# Strand pairing and helix contacts on a DipZ thioredoxin-like domain

A phenylalanine lay one place from the end of the target chain, on a strand whose backbone was open to pairing with a partner. The target was an Actinomycetota DipZ thioredoxin-like C-terminal domain-containing protein, possibly represented by a single domain, and the binder was an 88-residue miniprotein. All structures and outcomes were computed rather than measured, and reflect a model's assessment of the interface.

Target sequence: MPLNGFALDGVWRVADESATARGGSALEAHFQARRVFLVLSSKGNRRRAVRVLLDGRPVSAAEAGADVRDGRLEVAAQRLYRLVSLPEVEDRTLRLELPPDVTGYAFTFG

Starting binder: SDYYYPQAVTIYPEDDDDDDDDDDGKKKIRIEVSLTVLELKTGKHRRVSKYFDVPASLSEDEKIRIGLKRLKEFREYVKKNIDKIKFQ

The predicted pose of the binder on its target:
């Protein structure tokens, strides 16, 4: 099953390799993996908070990747952000709720 | 631009039967690089993927780095060959 896509909710500006949140923006990915990573950037390297949800609930400390605290991710520099880390492979739905001017690039599922 | 290329790397787990079938004792894991090629004028799309194997012993960071590099290369290949894509 190709789980290699994601859905964009709300208003986005899209380019070839990326999408930038513009209002009411969310990003949903259905995955089967232990870990989820995403390359993100924030306009002007300003810190912007992204909410991270698994199956409709904020990620818990036990589920969070190293870059997520209290269900939130601070995005500034363009780099790989570590969103989800589970003790075993699971089939879950990730939802990110993004403020304007945060840009998403590539997911990695591992 | 006429297209948008949602993109992902998927790093698959090792085989769970744990037989040492490697001649040199090294196990491999499979990495998939994928694109959804979305034609903006029509809303039609096509998913395309390429697979390759890397040593399982590589660090997580190195597996990701290789995957992202191969994803970029695959995206460039697909862009050069966009006329061969059969949209749905």
């Amino acid at each position: 099953m190709p789980l290699n896509g994601f859905a964009l909710d709300g208003v986005w500006r899209v380019a070839d390799e990326s999408a930038t949140a513009r209002g009411g923006s969310a990003l949903e990915a259905h995955f089967q993996a232990r870990r989820v990573f995403l390359v993100l950037s924030s306009k002007g390297n300003r810190r912007r908070a992204v909410r991270v949800l698994l199956d409709g609930r904020p990620v818990s400390a036990a589920e969070a990747g190293a870059d997520v605290r209290d269900g939130r991710l601070e995005v500034a520099a363009q780099r790989l952000y570590r969103l989800v880390s589970l003790p075993e492979v699971e089939d879950r739905t990730l939802r990110l709720e993004l403020p304007p001017d945060v840009t998403g690039y590539a997911f990695t599922f591992g | 631009s006429d297209y948008y290329y949602p993109q992902a790397v998927t790093i698959y787990p090792e085989d769970d039967d744990d037989d040492d079938d490697d001649d040199d004792g090294k196990k491999k894991i499979r990495i998939e690089v994928s694109l959804t090629v979305l034609e903006l004028k029509t809303g039609k799309h096509r998913r395309v993927s390429k697979y390759f194997d890397v040593p399982a012993s590589l660090s997580e960071d190195e597996k990701i780095r290789i995957g992202l590099k191969r994803l970029k290369e695959f995206r460039e290949y697909v862009k050069k060959n966009i006329d061969k894509i059969k949209f749905q």

The binder's first strand paired through Gln7, Val9 and Ile11 with the backbone of target Phe107 and Phe109. Its helix crossed target Phe37 and Leu80, forming salt bridges with Arg35 and Arg82 at one end and Asp16 and Glu17 at the other. Each mutant was compared with the baseline, the best design up to that point.

## The acidic loop and the approaches to the site

D23E made the binder more likely to bind, by the model, and became the baseline. Neither aspartate nor the longer glutamate kept steady contact with the target from this acidic loop, so the contacts did not explain the gain.

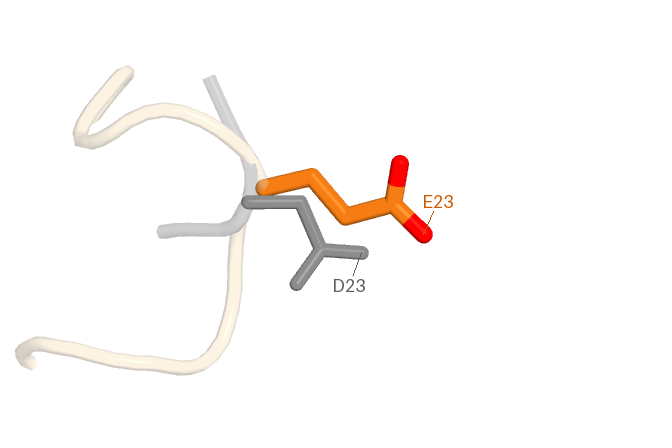
D23E, with no target residue near enough to draw; close-ups show the old side chain in gray, the new in orange and target residues in blue. Only one of the repeated predictions is pictured each time, with dashes for its possible hydrogen bonds; some don't hold up in repeat predictions, and the text doesn't count them.

With P6Q, the predicted likelihood of binding rose greatly, and the change was carried forward. The binder's proline had rested against target Phe6. Glutamine kept that contact and added a hydrogen bond to the Phe6 backbone, while binder Lys79 gained a salt bridge with target Glu17. Proline lacks an amide hydrogen and restricts the backbone, so its removal may have let the strand settle better.

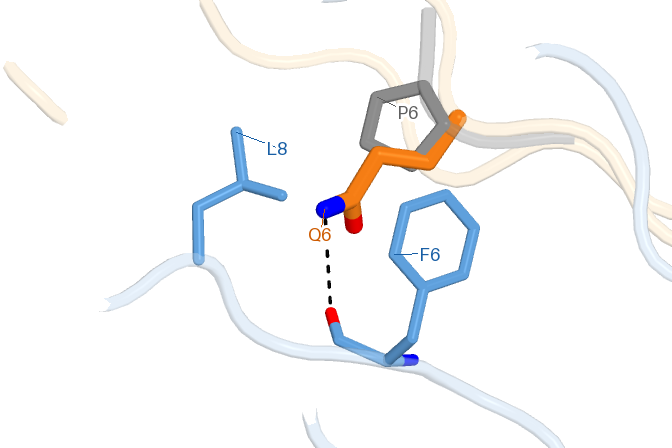
P6Q beside target Phe6 and Leu8.

K79Y was far less likely to bind in the model and was discarded. The helix lysine had formed salt bridges with target Asp16 and Glu17, whereas tyrosine only grazed Asp16. A neutral ring was probably a poor substitute for a flexible positive side chain at this acidic patch.

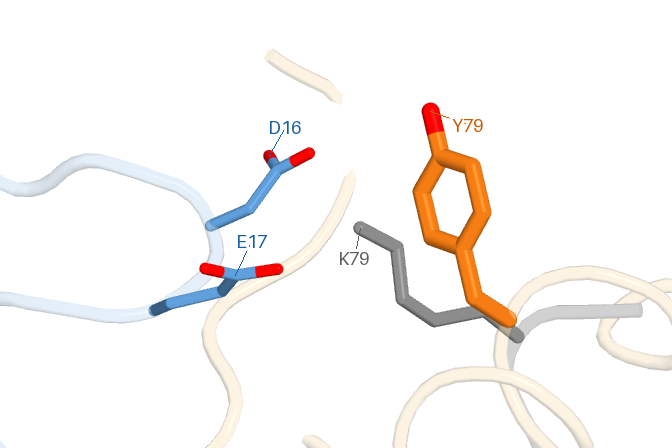
K79Y with target Asp16 and Glu17.

D20G left the prediction about where it was, and the baseline stood. Neither the loop aspartate nor its glycine replacement engaged the target steadily.

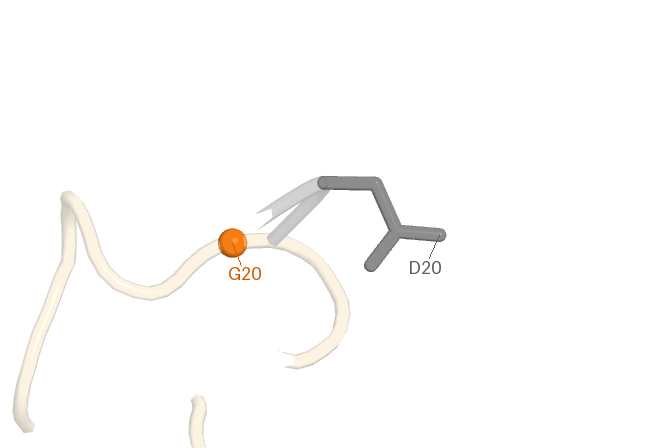
D20G, with the old binder laid onto the new pose and no target residue in range.

S1G also made little predicted difference and was not kept. The binder's terminal serine had hydrogen-bonded to target Asp16, which glycine merely brushed, suggesting that this bond was dispensable.

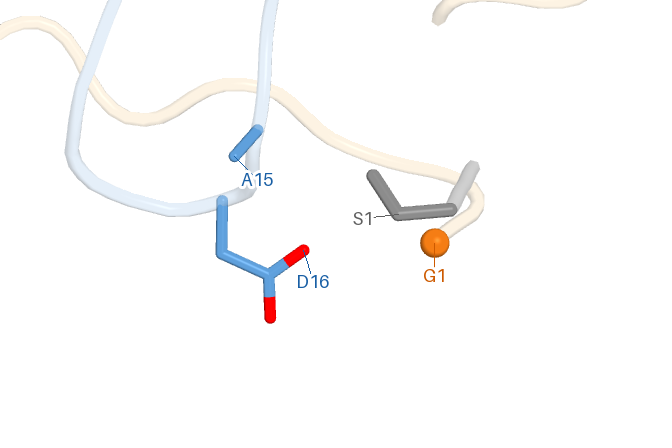
S1G near target Ala15 and Asp16.

## The first strand and its neighbours

Q7M/A8L was about as likely to bind as the baseline, by the model, and was set aside. Methionine preserved the backbone pairing with target Phe107 and lay against Glu17, Tyr105 and Ala106, but lacked glutamine's hydrogen bond to the Glu17 backbone. Leucine extended alanine's contact with Phe109 to Asn4, Gly5 and Phe6. Elsewhere, binder Arg47 bonded to the target Asn4 backbone, and Lys79 lost its bridge to Glu17. Added nonpolar contact may have offset the polar losses.

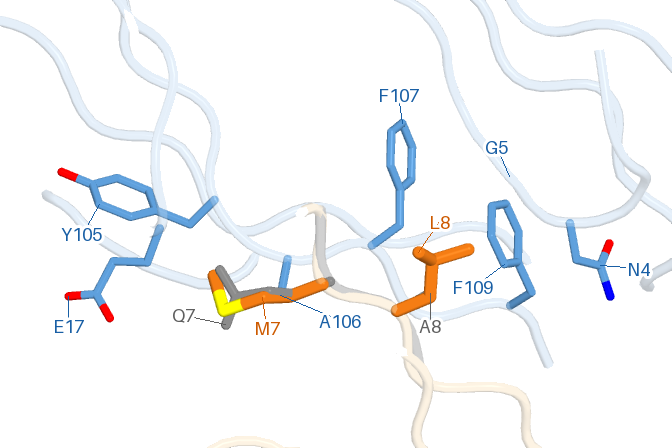
Q7M/A8L among target Asn4, Gly5, Glu17, Tyr105, Ala106, Phe107 and Phe109.

For Q6L/D61E, the predicted chance of binding was essentially unchanged, so the baseline remained. Leucine exchanged glutamine's hydrogen bond for nonpolar contact spanning target Leu3, Phe6 and Phe107. In the helix, Glu61 failed to maintain the salt bridge that aspartate had made with target Arg82, and binder Tyr4 also left target Leu8 and Ala19. The separate effects of the changes could not be resolved.

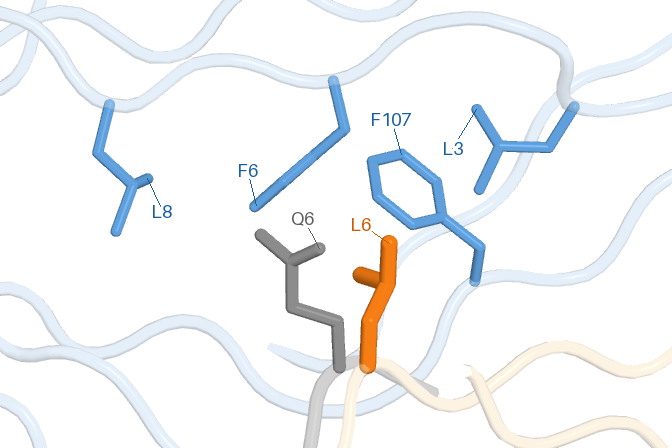
Q6L with target Leu3, Phe6, Leu8 and Phe107.

The model rated Y5N/R75N level with the baseline, and it was not adopted. Asparagine at binder position 5 retained the backbone hydrogen bond to target Asp16 without tyrosine's side-chain contact. Asn75 still touched Glu17 but could not reproduce arginine's salt bridge. Neither the ring nor that bridge appeared essential, perhaps because Lys79 still supplied positive charge.

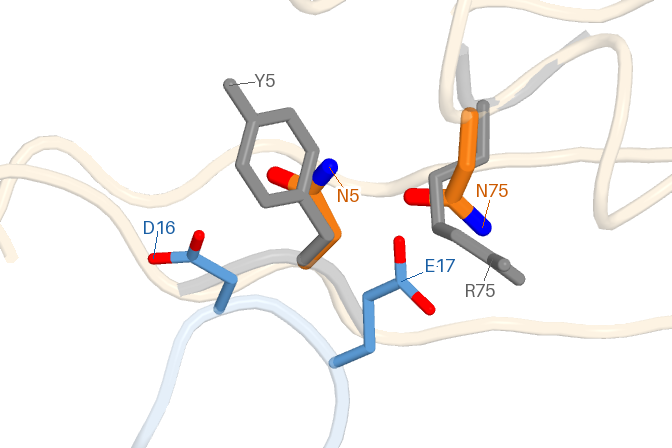
Y5N/R75N beside target Asp16 and Glu17.

Q7E made binding far less likely in the prediction and was rejected. Glutamine had bonded to the target Glu17 backbone, touched Ala106 and paired with Phe107. The mutant took a different pose, with Glu7 hydrogen-bonded to target Asp9 and Gly10 instead. Glutamate lacks the amide's hydrogen-bond donor and would bring negative charge close to Glu17, which plausibly disfavoured the original arrangement.

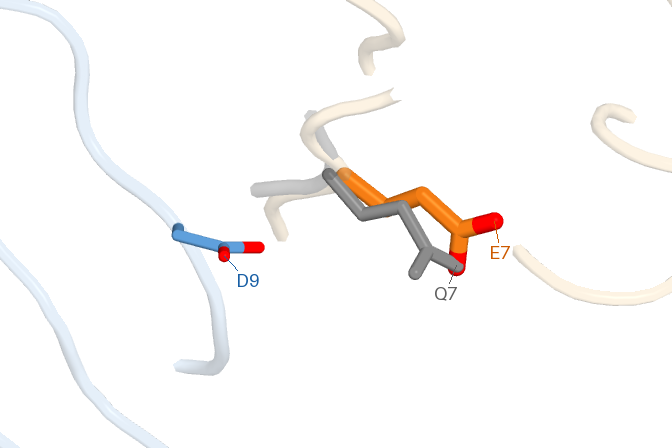
Q7E with target Asp9, the old binder laid onto the new pose.

## The helix face and the contact with Phe6

By the model, I64M was much less likely to bind, and it was dropped. Methionine touched the same target residues as the helix isoleucine, namely Phe37, Leu80 and Thr108. The contacts therefore offered no explanation, although a longer, more flexible side chain may have fitted this surface less well.

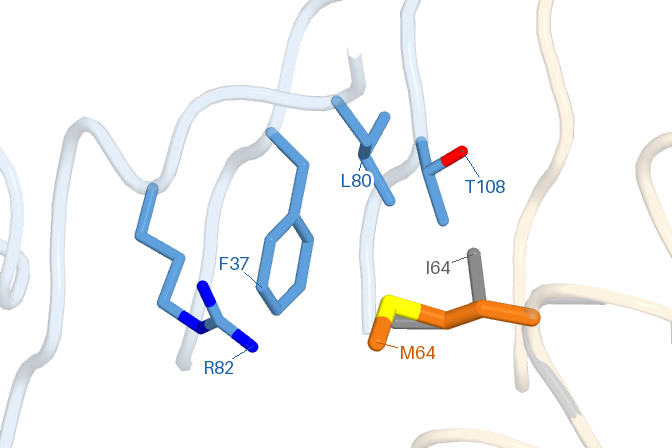
I64M with target Phe37, Leu80, Arg82 and Thr108.

Q6M neither raised nor lowered the predicted likelihood appreciably, and glutamine stayed. Methionine remained against target Phe6 without the hydrogen bond to its backbone, while binder Arg47 gained a bond to the backbone of target Leu3. Glutamine's own bond thus seemed replaceable.

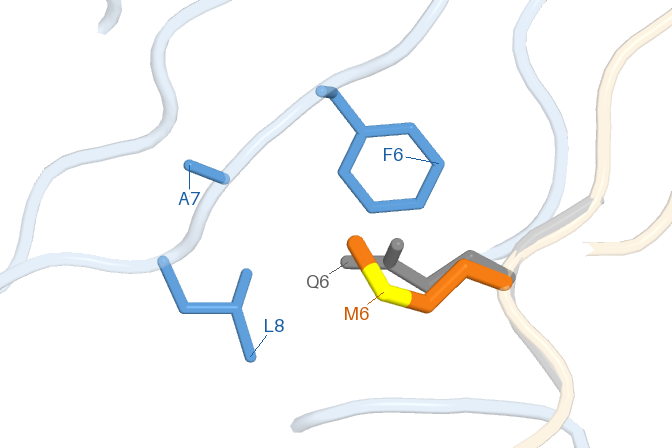
Q6M beside target Phe6, Ala7 and Leu8.

I64L came out about even with the baseline in the model and was not retained. Leucine preserved isoleucine's contacts with target Phe37, Leu80 and Thr108, and binder Leu68 additionally reached Val39 and Leu80. Set against methionine, this suggested that shape mattered here as well as hydrophobicity.

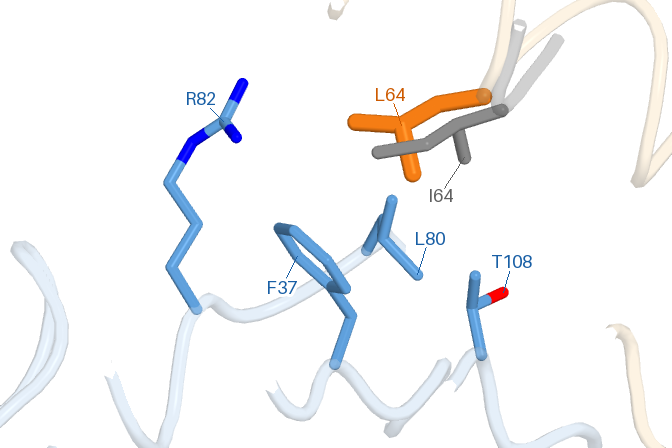
I64L with target Phe37, Leu80, Arg82 and Thr108.

Predicted binding was similarly unmoved by Q6V, which left the baseline in place. Valine touched target Phe6 without glutamine's hydrogen bond. Binder Thr10 and Arg47 gained contacts at the target's N-terminus, while Tyr4 and Leu40 lost theirs with target Leu8 and Val14, respectively. Since valine and methionine both matched glutamine, the earlier gain probably came mainly from removing proline.

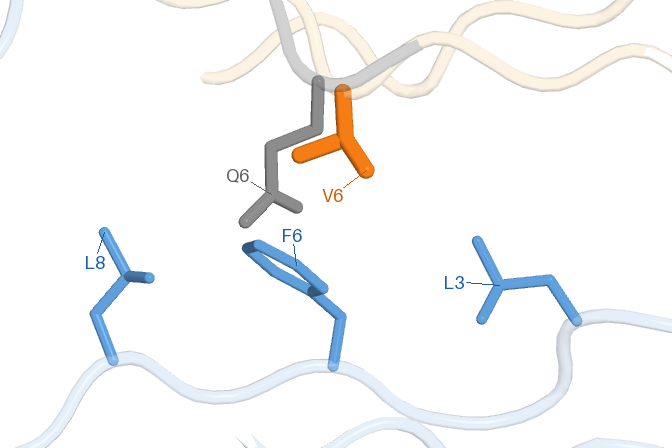
Q6V near target Leu3, Phe6 and Leu8.

I64A/R75V was more likely to bind, according to the model, and became the new baseline. Alanine kept only the Phe37 contact, giving up target Leu80 and Thr108, while binder Leu68 came against Val39 and Leu80. Valine still touched target Glu17 without arginine's salt bridge. Binder Tyr4 lost target Ala19, and Leu40 lost Val14. A smaller residue at 64 might have let the helix sit differently, but Leu68 had made the same contacts in I64L without benefit, and neither change was tested alone.

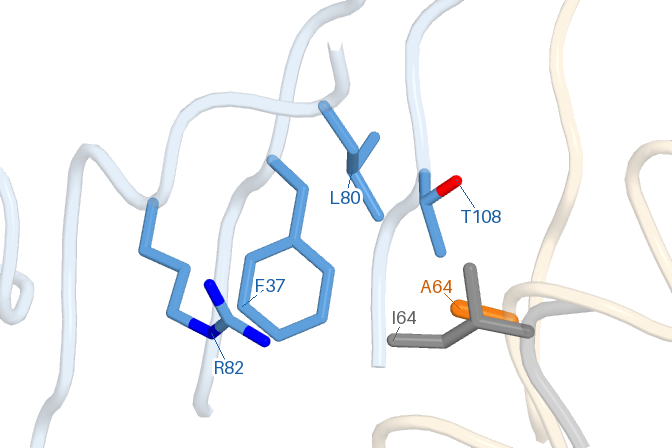
I64A with target Phe37, Leu80, Arg82 and Thr108.

## The surroundings of Glu17 and the outlying loop

Made on this baseline, Q7E was less likely to bind, by the model, and was not kept. Glutamate held the pairing with target Phe107 and the contact with Ala106, but replaced the hydrogen bond to the Glu17 backbone with a close approach of like charges. Binder Gln6 moved its hydrogen bond from target Phe6 to Tyr105, and Ile11 left Thr108. Repulsion was again a reasonable explanation.

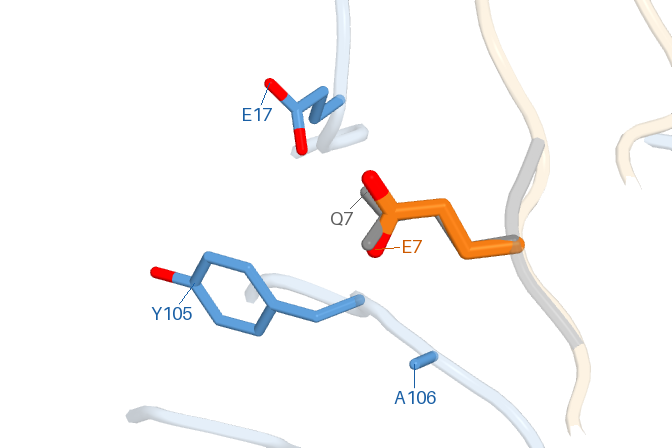
Q7E with target Glu17, Tyr105 and Ala106.

K26N had no appreciable effect on the prediction, and lysine was retained. Neither side chain made lasting contact with the target from this binder loop.

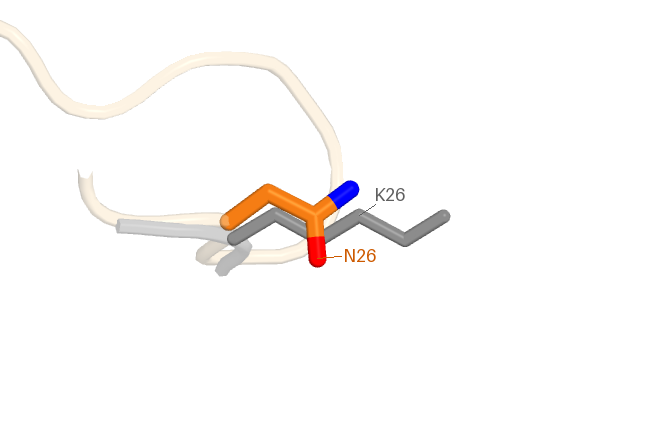
K26N, with no target residue close enough to draw.

The modelled likelihood of binding fell sharply with Y5H/Q6K, which was discarded. Binder Tyr5 and Gln6 had engaged target Asp16 and Phe6, respectively, but the mutant could not be placed with confidence. Its contacts were therefore unknown, and the loss could not be assigned to histidine or lysine individually.

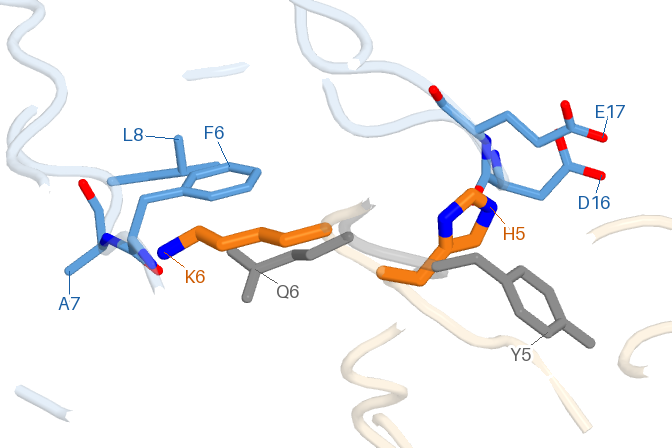
Y5H/Q6K laid onto the earlier design's pose, with target Phe6, Ala7, Leu8, Asp16 and Glu17.

Q7W was far less likely to bind, by the model, and the baseline held. Tryptophan lay against target Glu17 and Ala106 and still paired with Phe107, but lost glutamine's hydrogen bond. Binder Ala8 also left target Phe109, and Ala64 left Phe37. Because methionine had been tolerated alongside A8L without that bond, the bulky, rigid ring was the likelier cause.

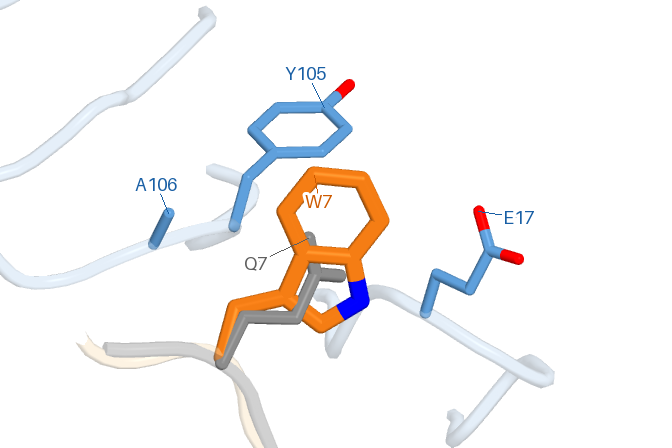
Q7W with target Glu17, Tyr105 and Ala106.

## Requirements of the site

The best design carried P6Q/D23E/I64A/R75V. The model found it far more likely to bind than the starting binder and predicted its interface with confidence.

Final binder: SDYYYQQAVTIYPEDDDDDDDDEDGKKKIRIEVSLTVLELKTGKHRRVSKYFDVPASLSEDEKARIGLKRLKEFVEYVKKNIDKIKFQ

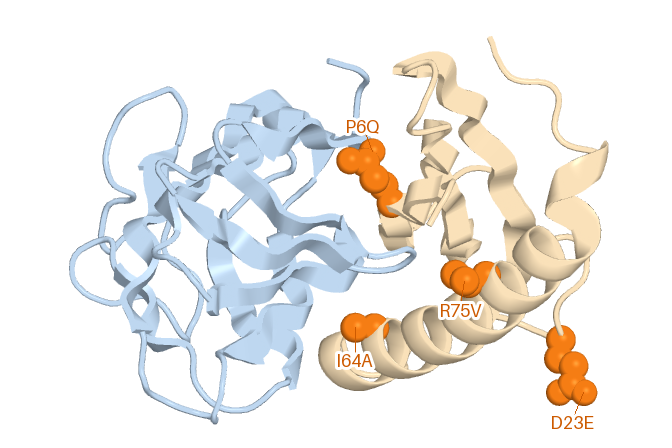
The final complex, with the target pale blue, the binder pale orange and side chains that differ from the start as orange spheres.

The predictions favoured a binder strand pairing through positions 7, 9 and 11 with target Phe107 and Phe109, with nonpolar Val9 and Ile11 against Thr108. Position 7 suited a slender, neutral side chain such as glutamine, and disfavoured glutamate and tryptophan. At position 6, glutamine, methionine and valine served similarly against target Phe6, whereas proline and the combination of His5 with Lys6 were best avoided.

On the helix, the predictions favoured positively charged Lys79 over tyrosine beside target Asp16 and Glu17, while position 75 did not need a charge. The nonpolar patch of target Phe37, Val39 and Leu80 was best served by Ala64 and Leu68, in a design that also carried Val75. Isoleucine and leucine were comparable at 64, and methionine was disfavoured. Binder Glu60 and Asp61 complemented target Arg35 and Arg82 in the final model, although neither was varied alone.